Reading a response regulator's surface, one edit at a time

The target is a response regulator from Cyanophyceae, a member of the protein family that relays signals in bacteria by accepting a phosphate group.

Target sequence: MITVLVIEDNLDFQKVLVTWLYLENFFVLTAENGAVGLQMIRTEQPDMVLCDLHMPILNGMSLLKLIRQEPKIASTFFFIMTAGCEDAAYQEAQRYRVDGWIDKSRIWERIPEIIAGRFR

The site is a helical stretch running from the target's L11 to E24, with N25 in the loop just after it. It mixes greasy residues (L11, V16, L23), aromatic ones (W20, Y22), acids (D12, E24) and a base (K15), with T19 among them. The binder is a 64-residue minibinder that meets this surface with two helices, called helix 1 and helix 2 here.

Starting design: QSEEEIKREIRATKKLIVFLKRAVKSYKARGEKEKARKAKVILRDDTRELKRLKKKLKAKKASN

Predicted starting complex, target first:
């Protein structure tokens, strides 16, 4: 059973995404900001992280950088979700070895593709 | 619970219902019967929750 951590501060979107992941037979953990998300990555070691780029307290880019610097969690399977075009952020995320960059409007197509590519 | 909070819950529940209707249709088209069944159960429950929230909002407005 695959555990997915969703880090998202928009509760409307979080609820839809969590419900969909549940229907896809994943265990789902949630965090409303990057600081809570970081702590959960350390303690729960989820199989996959879906993290919004823009969040208060600790944003998705900052979280990615912190994870990659901490040996025990550096290999976390980590995806950034975004609502728009952010070329500079995308280039920086690639430097920190982000596992994927997902347009929120296409998440329902992209997550099944990612799962089939990684866990099959 | 404030009127604004109830309104936000209504909006969130409406969005989830739209998603669930699409999911049921999609799962049926793909032959995923059990996922379609699970989605239908959640859709039913959230439809009931939406009705409950609308009554709650009406009652809150009447008390103000």
């Amino acid at each position: 059973m695959i555990t997915v951590l969703v880090i998202e501060d928009n509760l409307d979107f979080q609820k839809v995404l969590v419900t969909w992941l549940y229907l896809e037979n994943f265990f789902v953990l949630t965090a409303e900001n990057g600081a809570v998300g970081l702590q959960m990555i350390r303690t729960e070691q989820p199989d996959m992280v879906l993290c919004d780029l823009h969040m208060p307290i600790l944003n998705g880019m900052s979280l990615l950088k912190l994870i990659r610097q901490e040996p025990k969690i550096a290999s976390t399977f980590f995806f950034i979700m975004t609502a728009g075009c952010e070329d500079a952020a995308y280039q920086e995320a690639q430097r920190y070895r982000v596992d994927g960059w997902i347009d929120k409007s296409r998440i329902w197509e992209r997550i099944p593709e990612i799962i089939a590519g990684r866990f099959r | 619970q404030s009127e604004e909070e109830i309104k936000r819950e209504i909006r969130a529940t409406k969005k989830l219902i739209v998603f669930l209707k699409r999911a049921v249709k999609s799962y049926k088209a793909r032959g995923e019967k059990e996922k379609a069944r699970k989605a239908k159960v959640i859709l039913r429950d959230d439809t009931r929750e939406l009705k409950r929230l609308k009554k709650k909002l009406k009652a809150k407005k009447a008390s103000n």

Every structure and every outcome below is computed by a prediction model; no assay has measured any of it. Each candidate carries a pair of edits made to the best design so far, and replaces it only if it is predicted to bind better.

1. Q: What is K35Q together with K38F predicted to do to binding?
A: It weakens predicted binding by a large margin, so neither edit is kept. Both positions sit on helix 2. Before the edits, binder K35 forms a salt bridge with the target's E24, while binder K38 rests on Y22 and hydrogen-bonds to N25. Afterwards the model finds no dependable way to dock the two chains, so the new contacts can't be read. A likely reason is that both edits remove positive charge beside an acidic residue, though the pair doesn't show which loss matters more.

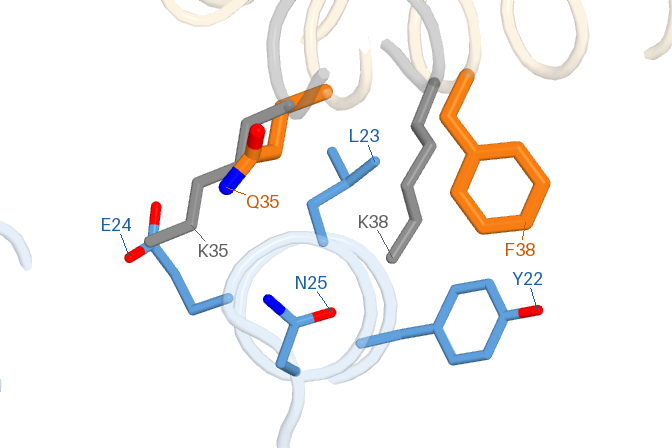
K35Q and K38F in close-up, with the old side chains in gray, the new ones in orange and the target's Y22, L23, E24 and N25 in blue. These views use one predicted model apiece and draw its polar contacts as dashes; the description keeps to bonds found in a majority of the models.

2. Q: Is the V24L and R30K variant predicted to strengthen or weaken binding to the target?
A: Neither; predicted binding stays about the same, and the best design so far is unchanged. Both edits are on helix 1. Residue 24 has no lasting contact with the target as V or as L. R30 only grazes the target's E24, and K30 loses even that. Elsewhere, binder K38 gains a hydrogen bond to the backbone of Y22 and a contact with L23. R30K keeps the positive charge, which probably helps explain why so little changes.

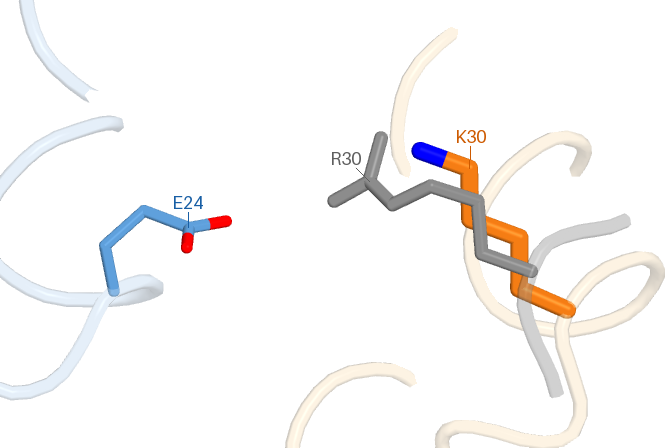
R30K in close-up, beside the target's E24.

3. Q: True or false: R30K plus K61E would boost the binder's predicted affinity for the target.
A: False; predicted affinity stays level, and neither edit is carried forward. On helix 1, K30 again gives up the faint touch R30 has on the target's E24. On helix 2, residue 61 has no steady contact before or after, so reversing its charge probably has little nearby to act on. Binder K38 again picks up a hydrogen bond to the backbone of the target's Y22, with no clear benefit.

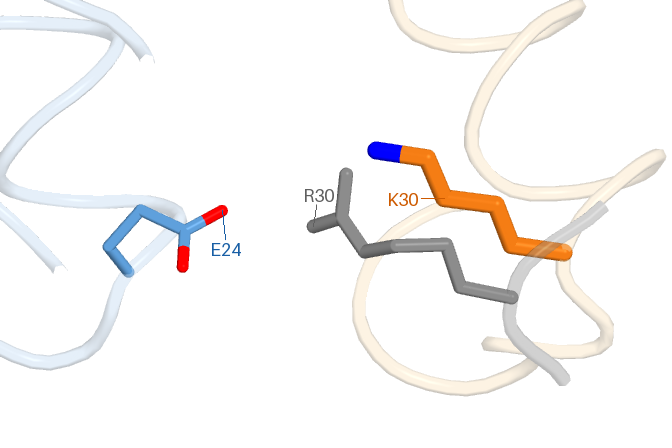
R30K in close-up, with the target's E24 drawn.

4. Q: Would L16S with F19I be expected to tighten or loosen the grip on the target?
A: Loosen it, and by a lot in the prediction; both edits are dropped. These are helix 1 residues. Binder L16 lies against the target's K15, V16 and T19, and binder F19 covers V16 and W20. With S16 and I19 the model can't place the binder with any assurance. Serine is small and polar, and isoleucine lacks an aromatic ring, so the pair probably gives up much of the greasy cover here. Their separate shares are unknown.

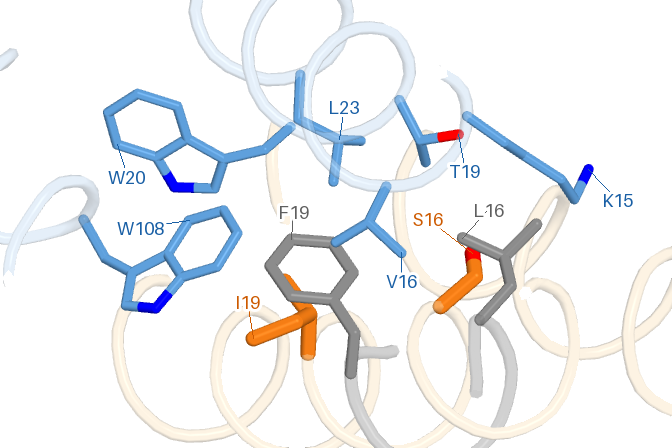
L16S and F19I in close-up, with the target's K15, V16, T19, W20, L23 and W108.

5. Q: True or false: with Q1M and K56L, the binder is predicted to no longer bind the target as well as the best design so far.
A: False; it is predicted to bind just as well, though not better, so the edits are not kept. Residue 1 is in the loop before helix 1 and residue 56 is on helix 2. Neither has a steady target contact in either form, which probably explains the small effect. Binder E9 does gain a salt bridge with the target's K15, but the overall prediction doesn't move.

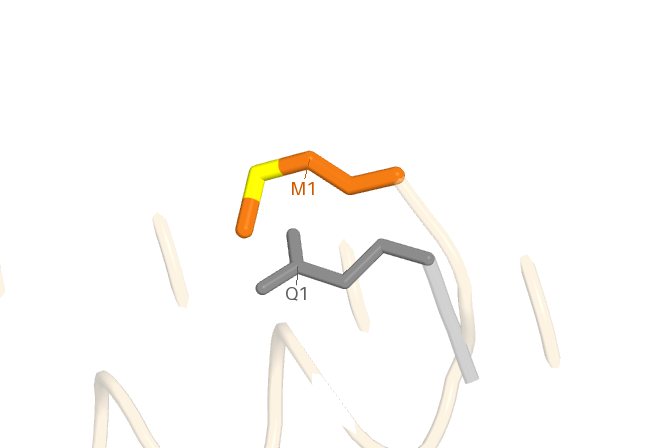
Q1M in close-up, where no target residue is close enough to be drawn.

6. Q: What is E9H combined with D46E predicted to do to binding?
A: It strengthens predicted binding, and both edits are carried forward. Residue 9, on helix 1, shows no steady target contact as E or as H. On helix 2, D46 is also without a contact, but E46 forms a salt bridge with the target's K15. Glutamate has the same charge as aspartate on a longer side chain, which may be what lets it reach. That makes D46E the easier edit to explain, but the two were not tested apart.

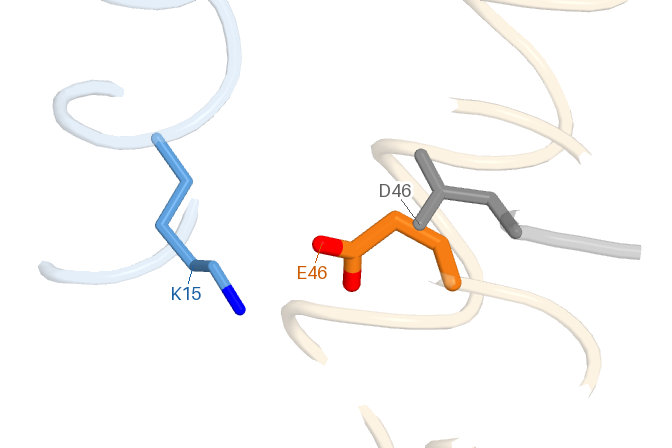
D46E in close-up, with the target's K15.

7. Q: Is the variant with L20K and I42V predicted to strengthen or weaken binding to the target?
A: Predicted to weaken it, severely, so H9 and E46 stay and these edits go. Binder L20, on helix 1, lightly touches the target's T19 and L23. Binder I42, on helix 2, sits against T19, Y22 and L23. After the edits the predicted docking falls apart. Placing a charged lysine near greasy L23 is a plausible cause, and valine is also smaller than isoleucine, but the blame can't be divided.

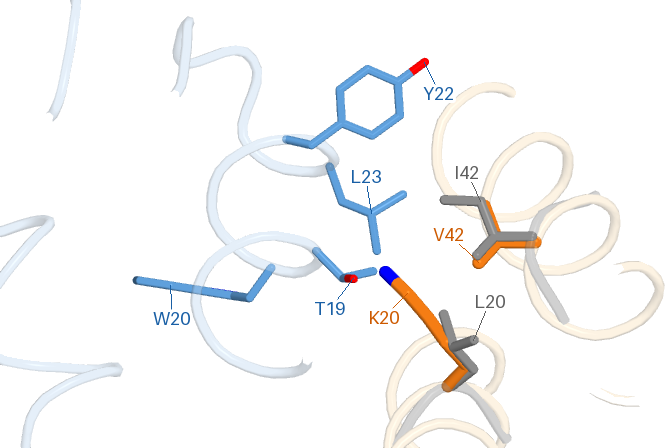
L20K and I42V in close-up, laid onto the earlier design's pose, with the target's T19, W20, Y22 and L23.

8. Q: True or false: Q1M alongside R11S would boost the binder's predicted affinity for the target.
A: False; predicted affinity is about level, and the best design so far stands. Residue 1 remains clear of the target. On helix 1, R11 forms a salt bridge with the target's D12, and S11 replaces it with a hydrogen bond to the same residue. Binder A12 also gains a contact with K15. Serine is uncharged but still polar, so keeping a link to D12 may offset the lost charge pairing.

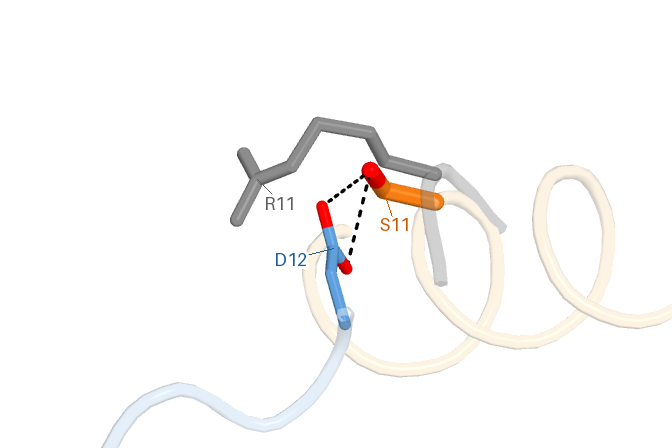
R11S in close-up, with the target's D12.

9. Q: Would F19V and R30K be expected to tighten or loosen the grip on the target?
A: Loosen it, with a large predicted drop; neither edit is kept. Both are on helix 1. F19 covers the target's V16 and W20, but V19 reaches only V16. K30 loses R30's slight touch on E24, and binder K15 no longer rests against D12. R30K made little difference in two earlier pairs, so F19V is the likelier cause: valine is smaller than phenylalanine and has no ring to set against tryptophan.

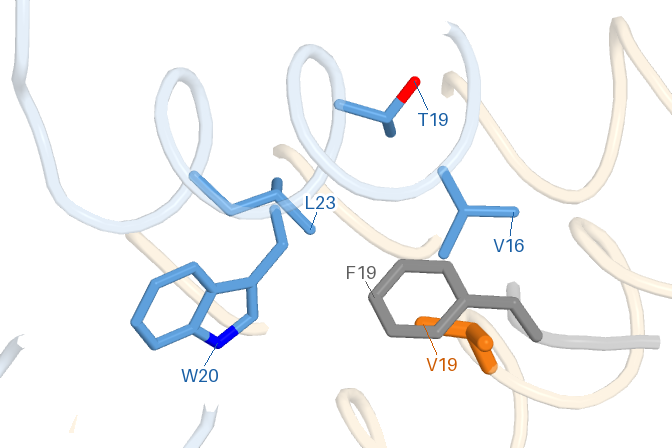
F19V in close-up, with the target's V16, T19, W20 and L23.

10. Q: True or false: with L20H and I42E, the binder is predicted to no longer bind the target as well as the best design so far.
A: True, it is predicted to bind far less well, and the edits are discarded. Binder L20 on helix 1 grazes the target's T19 and L23, while I42 on helix 2 lies against T19, Y22 and L23. With H20 and E42, no trustworthy docking is left to inspect. Both edits swap a greasy side chain for a more polar one, a poor match for L23, though either alone might be enough to do the damage.

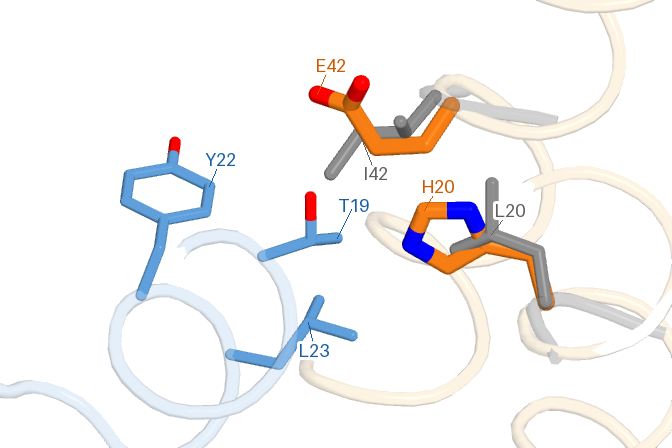
L20H and I42E in close-up, laid onto the earlier design's pose, with the target's T19, Y22 and L23.

11. Q: What is R11S joined with R48P predicted to do to binding?
A: It strengthens predicted binding, so S11 and P48 join H9 and E46 in the best design so far. On helix 1, S11 trades R11's salt bridge with the target's D12 for a hydrogen bond, and binder A12 shifts its contact from D12 to K15. Residue 48, on helix 2, has no steady contact as R or as P. The contacts don't explain the gain. R11S was about neutral beside Q1M, so R48P may contribute, but nothing isolates it.

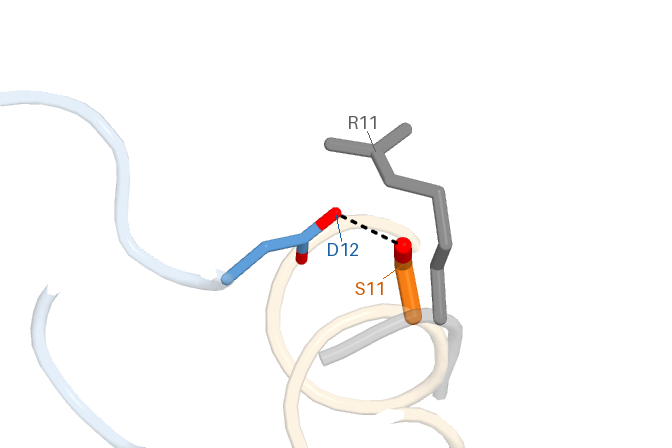
R11S in close-up, with the target's D12.

12. Q: Is the Y27E and E46Q variant predicted to strengthen or weaken binding to the target?
A: Predicted to weaken it, by a wide margin; Y27 and E46 both stay. On helix 1, Y27 rests on the target's L23 and hydrogen-bonds to E24. On helix 2, E46 holds its salt bridge with K15. After the edits the model gives no reliable arrangement of the chains. E27 would bring a negative charge near acidic E24, and Q46 lacks the charge to pair with K15, so either could be at fault.

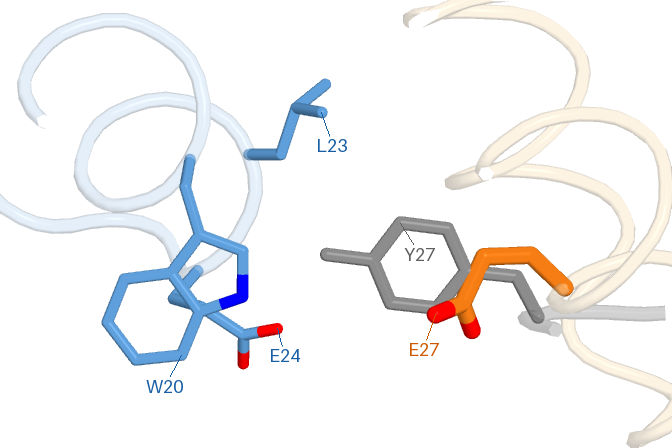
Y27E in close-up, with the target's W20, L23 and E24.

13. Q: True or false: K38R with K56L would boost the binder's predicted affinity for the target.
A: False; predicted affinity stays about level, and neither edit is adopted. Both are on helix 2. R38 keeps what K38 has, namely contact with the target's Y22 and hydrogen bonds to its backbone and to N25, and adds contact with L23. Residue 56 stays clear of the target. Elsewhere, binder A12 gains a contact with D12 while T13 loses its hydrogen bond to K15. Lysine and arginine are both long and positive, which probably makes them interchangeable here.

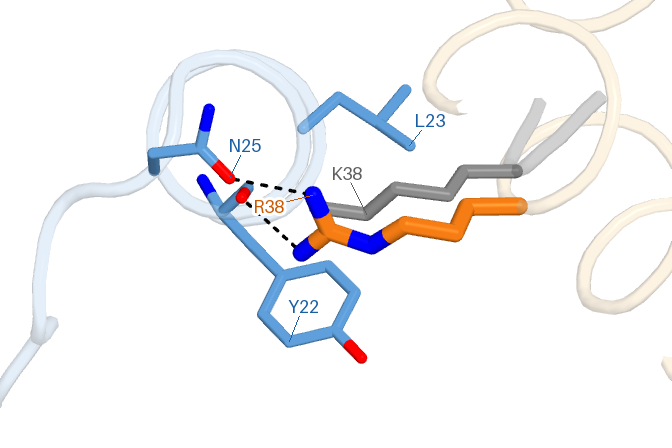
K38R in close-up, with the target's Y22, L23 and N25.

14. Q: Would Y27H plus K38R be expected to tighten or loosen the grip on the target?
A: Loosen it, heavily in the prediction, so both edits are rejected. Y27 on helix 1 touches the target's L23 and hydrogen-bonds to E24; K38 on helix 2 holds Y22 and N25. None of this can be traced in the variant, whose docking is too uncertain to read. K38R was harmless beside K56L, which points to Y27H. Histidine is smaller and more polar than tyrosine, so it probably covers L23 less well.

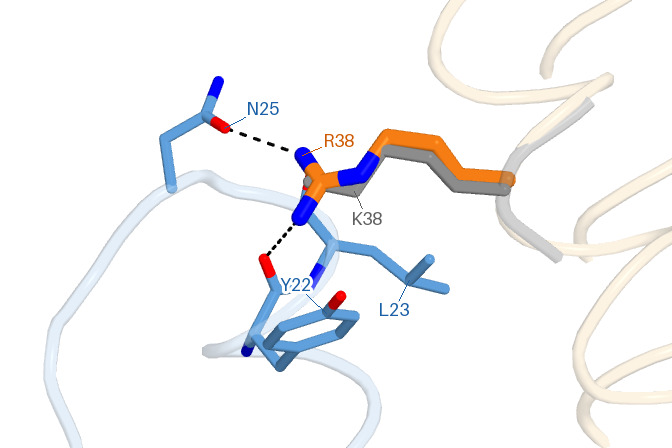
K38R in close-up, with the target's Y22, L23 and N25.

15. Q: True or false: with K38R and K58A, the binder is predicted to no longer bind the target as well as the best design so far.
A: False; it is predicted to bind about as well, and the best design so far is retained. On helix 2, R38 again keeps K38's hydrogen bonds to N25 and to the backbone of Y22, and adds contact with the target's L23. Residue 58, farther along the same helix, has no steady contact as K or as A. Trimming it therefore probably removes nothing the interface uses.

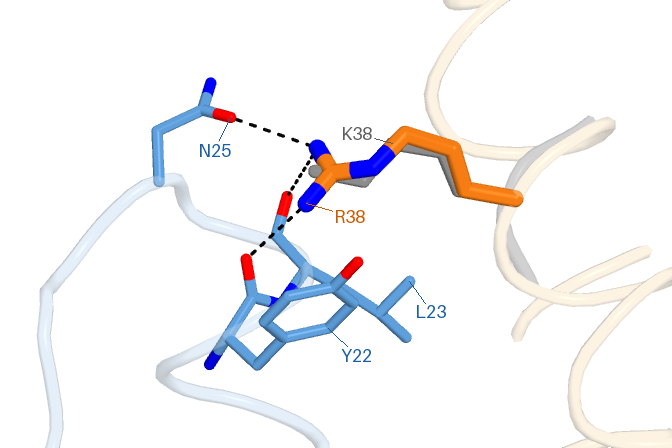
K38R in close-up, with the target's Y22, L23 and N25 drawn.

16. Q: What is K38R paired with R44E predicted to do to binding?
A: Nothing notable; predicted binding holds steady, and neither edit is kept. Both positions are on helix 2. R38 once more matches K38's contacts with the target's Y22 and N25 and adds L23. Residue 44 has no steady contact in either form, so even a full reversal of charge seems to be tolerated there, probably because no target residue is near enough to feel it strongly.

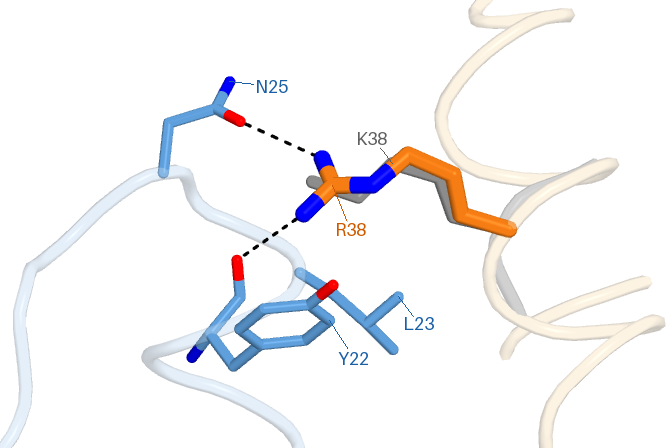
K38R in close-up, beside the target's Y22, L23 and N25.

17. Q: Is the variant with K15Y and K35I predicted to strengthen or weaken binding to the target?
A: Predicted to weaken it, plainly, so both lysines remain. On helix 1, K15 forms a salt bridge with the target's D12; Y15 still touches D12 but can't pair with its charge. On helix 2, K35 forms a salt bridge with E24, whereas I35 turns to L23 instead. Binder K38 also loses its hydrogen bond to the backbone of Y22. The loss of two charge pairings is the likely reason, with the shares unresolved.

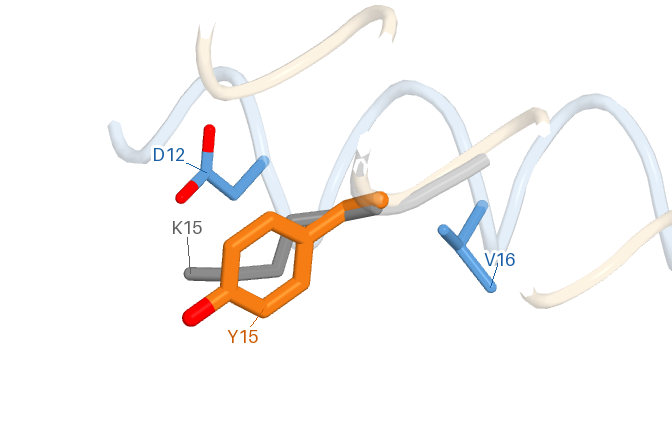
K15Y in close-up, with the target's D12 and V16.

18. Q: True or false: A12G and A39K would boost the binder's predicted affinity for the target.
A: False; predicted affinity goes down sharply, and the best design so far is left as it is. On helix 1, A12 touches the target's L11 and K15, and its backbone hydrogen-bonds to D12. On helix 2, A39 sits against L23. The variant yields no docking that can be relied on. A39K puts a long, charged side chain where a small one met leucine, and glycine tends to loosen helices; either edit could be responsible.

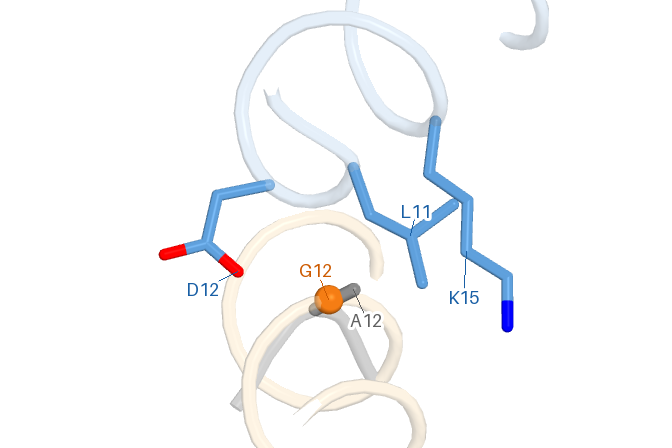
A12G in close-up, laid onto the earlier design's pose, with the target's L11, D12 and K15.

The overall best is the design that carries E9H, R11S, D46E and R48P, and it is predicted to bind better than the start.

Final design: QSEEEIKRHISATKKLIVFLKRAVKSYKARGEKEKARKAKVILRDETPELKRLKKKLKAKKASN

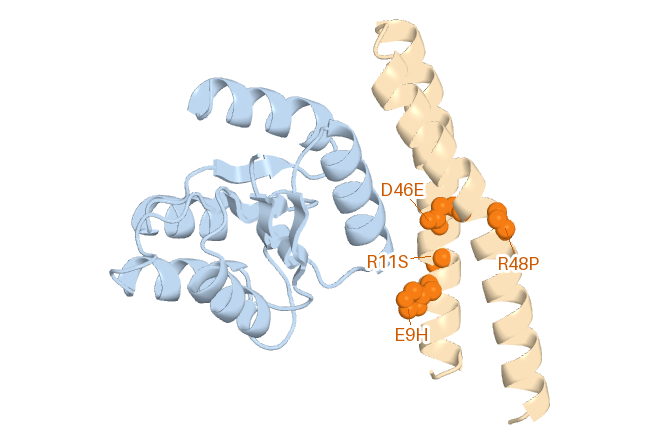
The whole final complex, with the target in pale blue, the binder in pale orange and the side chains that differ from the start shown as orange spheres.

What this target wants from a binder

The predictions favor a greasy center with charges placed around it. On helix 1, they favor F19 over the target's V16 and W20: both smaller, ringless replacements came with large losses, and valine is the better isolated case. Tyrosine is favored at 27, against L23 and E24, since neither glutamate nor histidine held up there. L16, L20 and I42 also look best left greasy, though each was tested only in pairs. Small alanines at 12 and 39 fit the final interface, but their separate importance is unproven.

Around that center, the predictions favor positive side chains facing the target's acids: K15 toward D12 and K35 toward E24. Position 38 accepts lysine or arginine, while phenylalanine there was tried only in a failing pair. Facing the target's K15, glutamate at 46 appears to suit better than aspartate or glutamine, again with the doubt that comes from paired edits. At 11, serine or arginine can serve D12.

Positions without steady contacts, such as 24, 44, 56, 58 and 61, tolerated the edits tried. The benefit seen with R48P is a reminder that contacts alone don't account for everything. The things to avoid, on these predictions, are polar or charged side chains against L23, shrinking the aromatic cover over W20, and giving up the charges that answer D12, K15 and E24.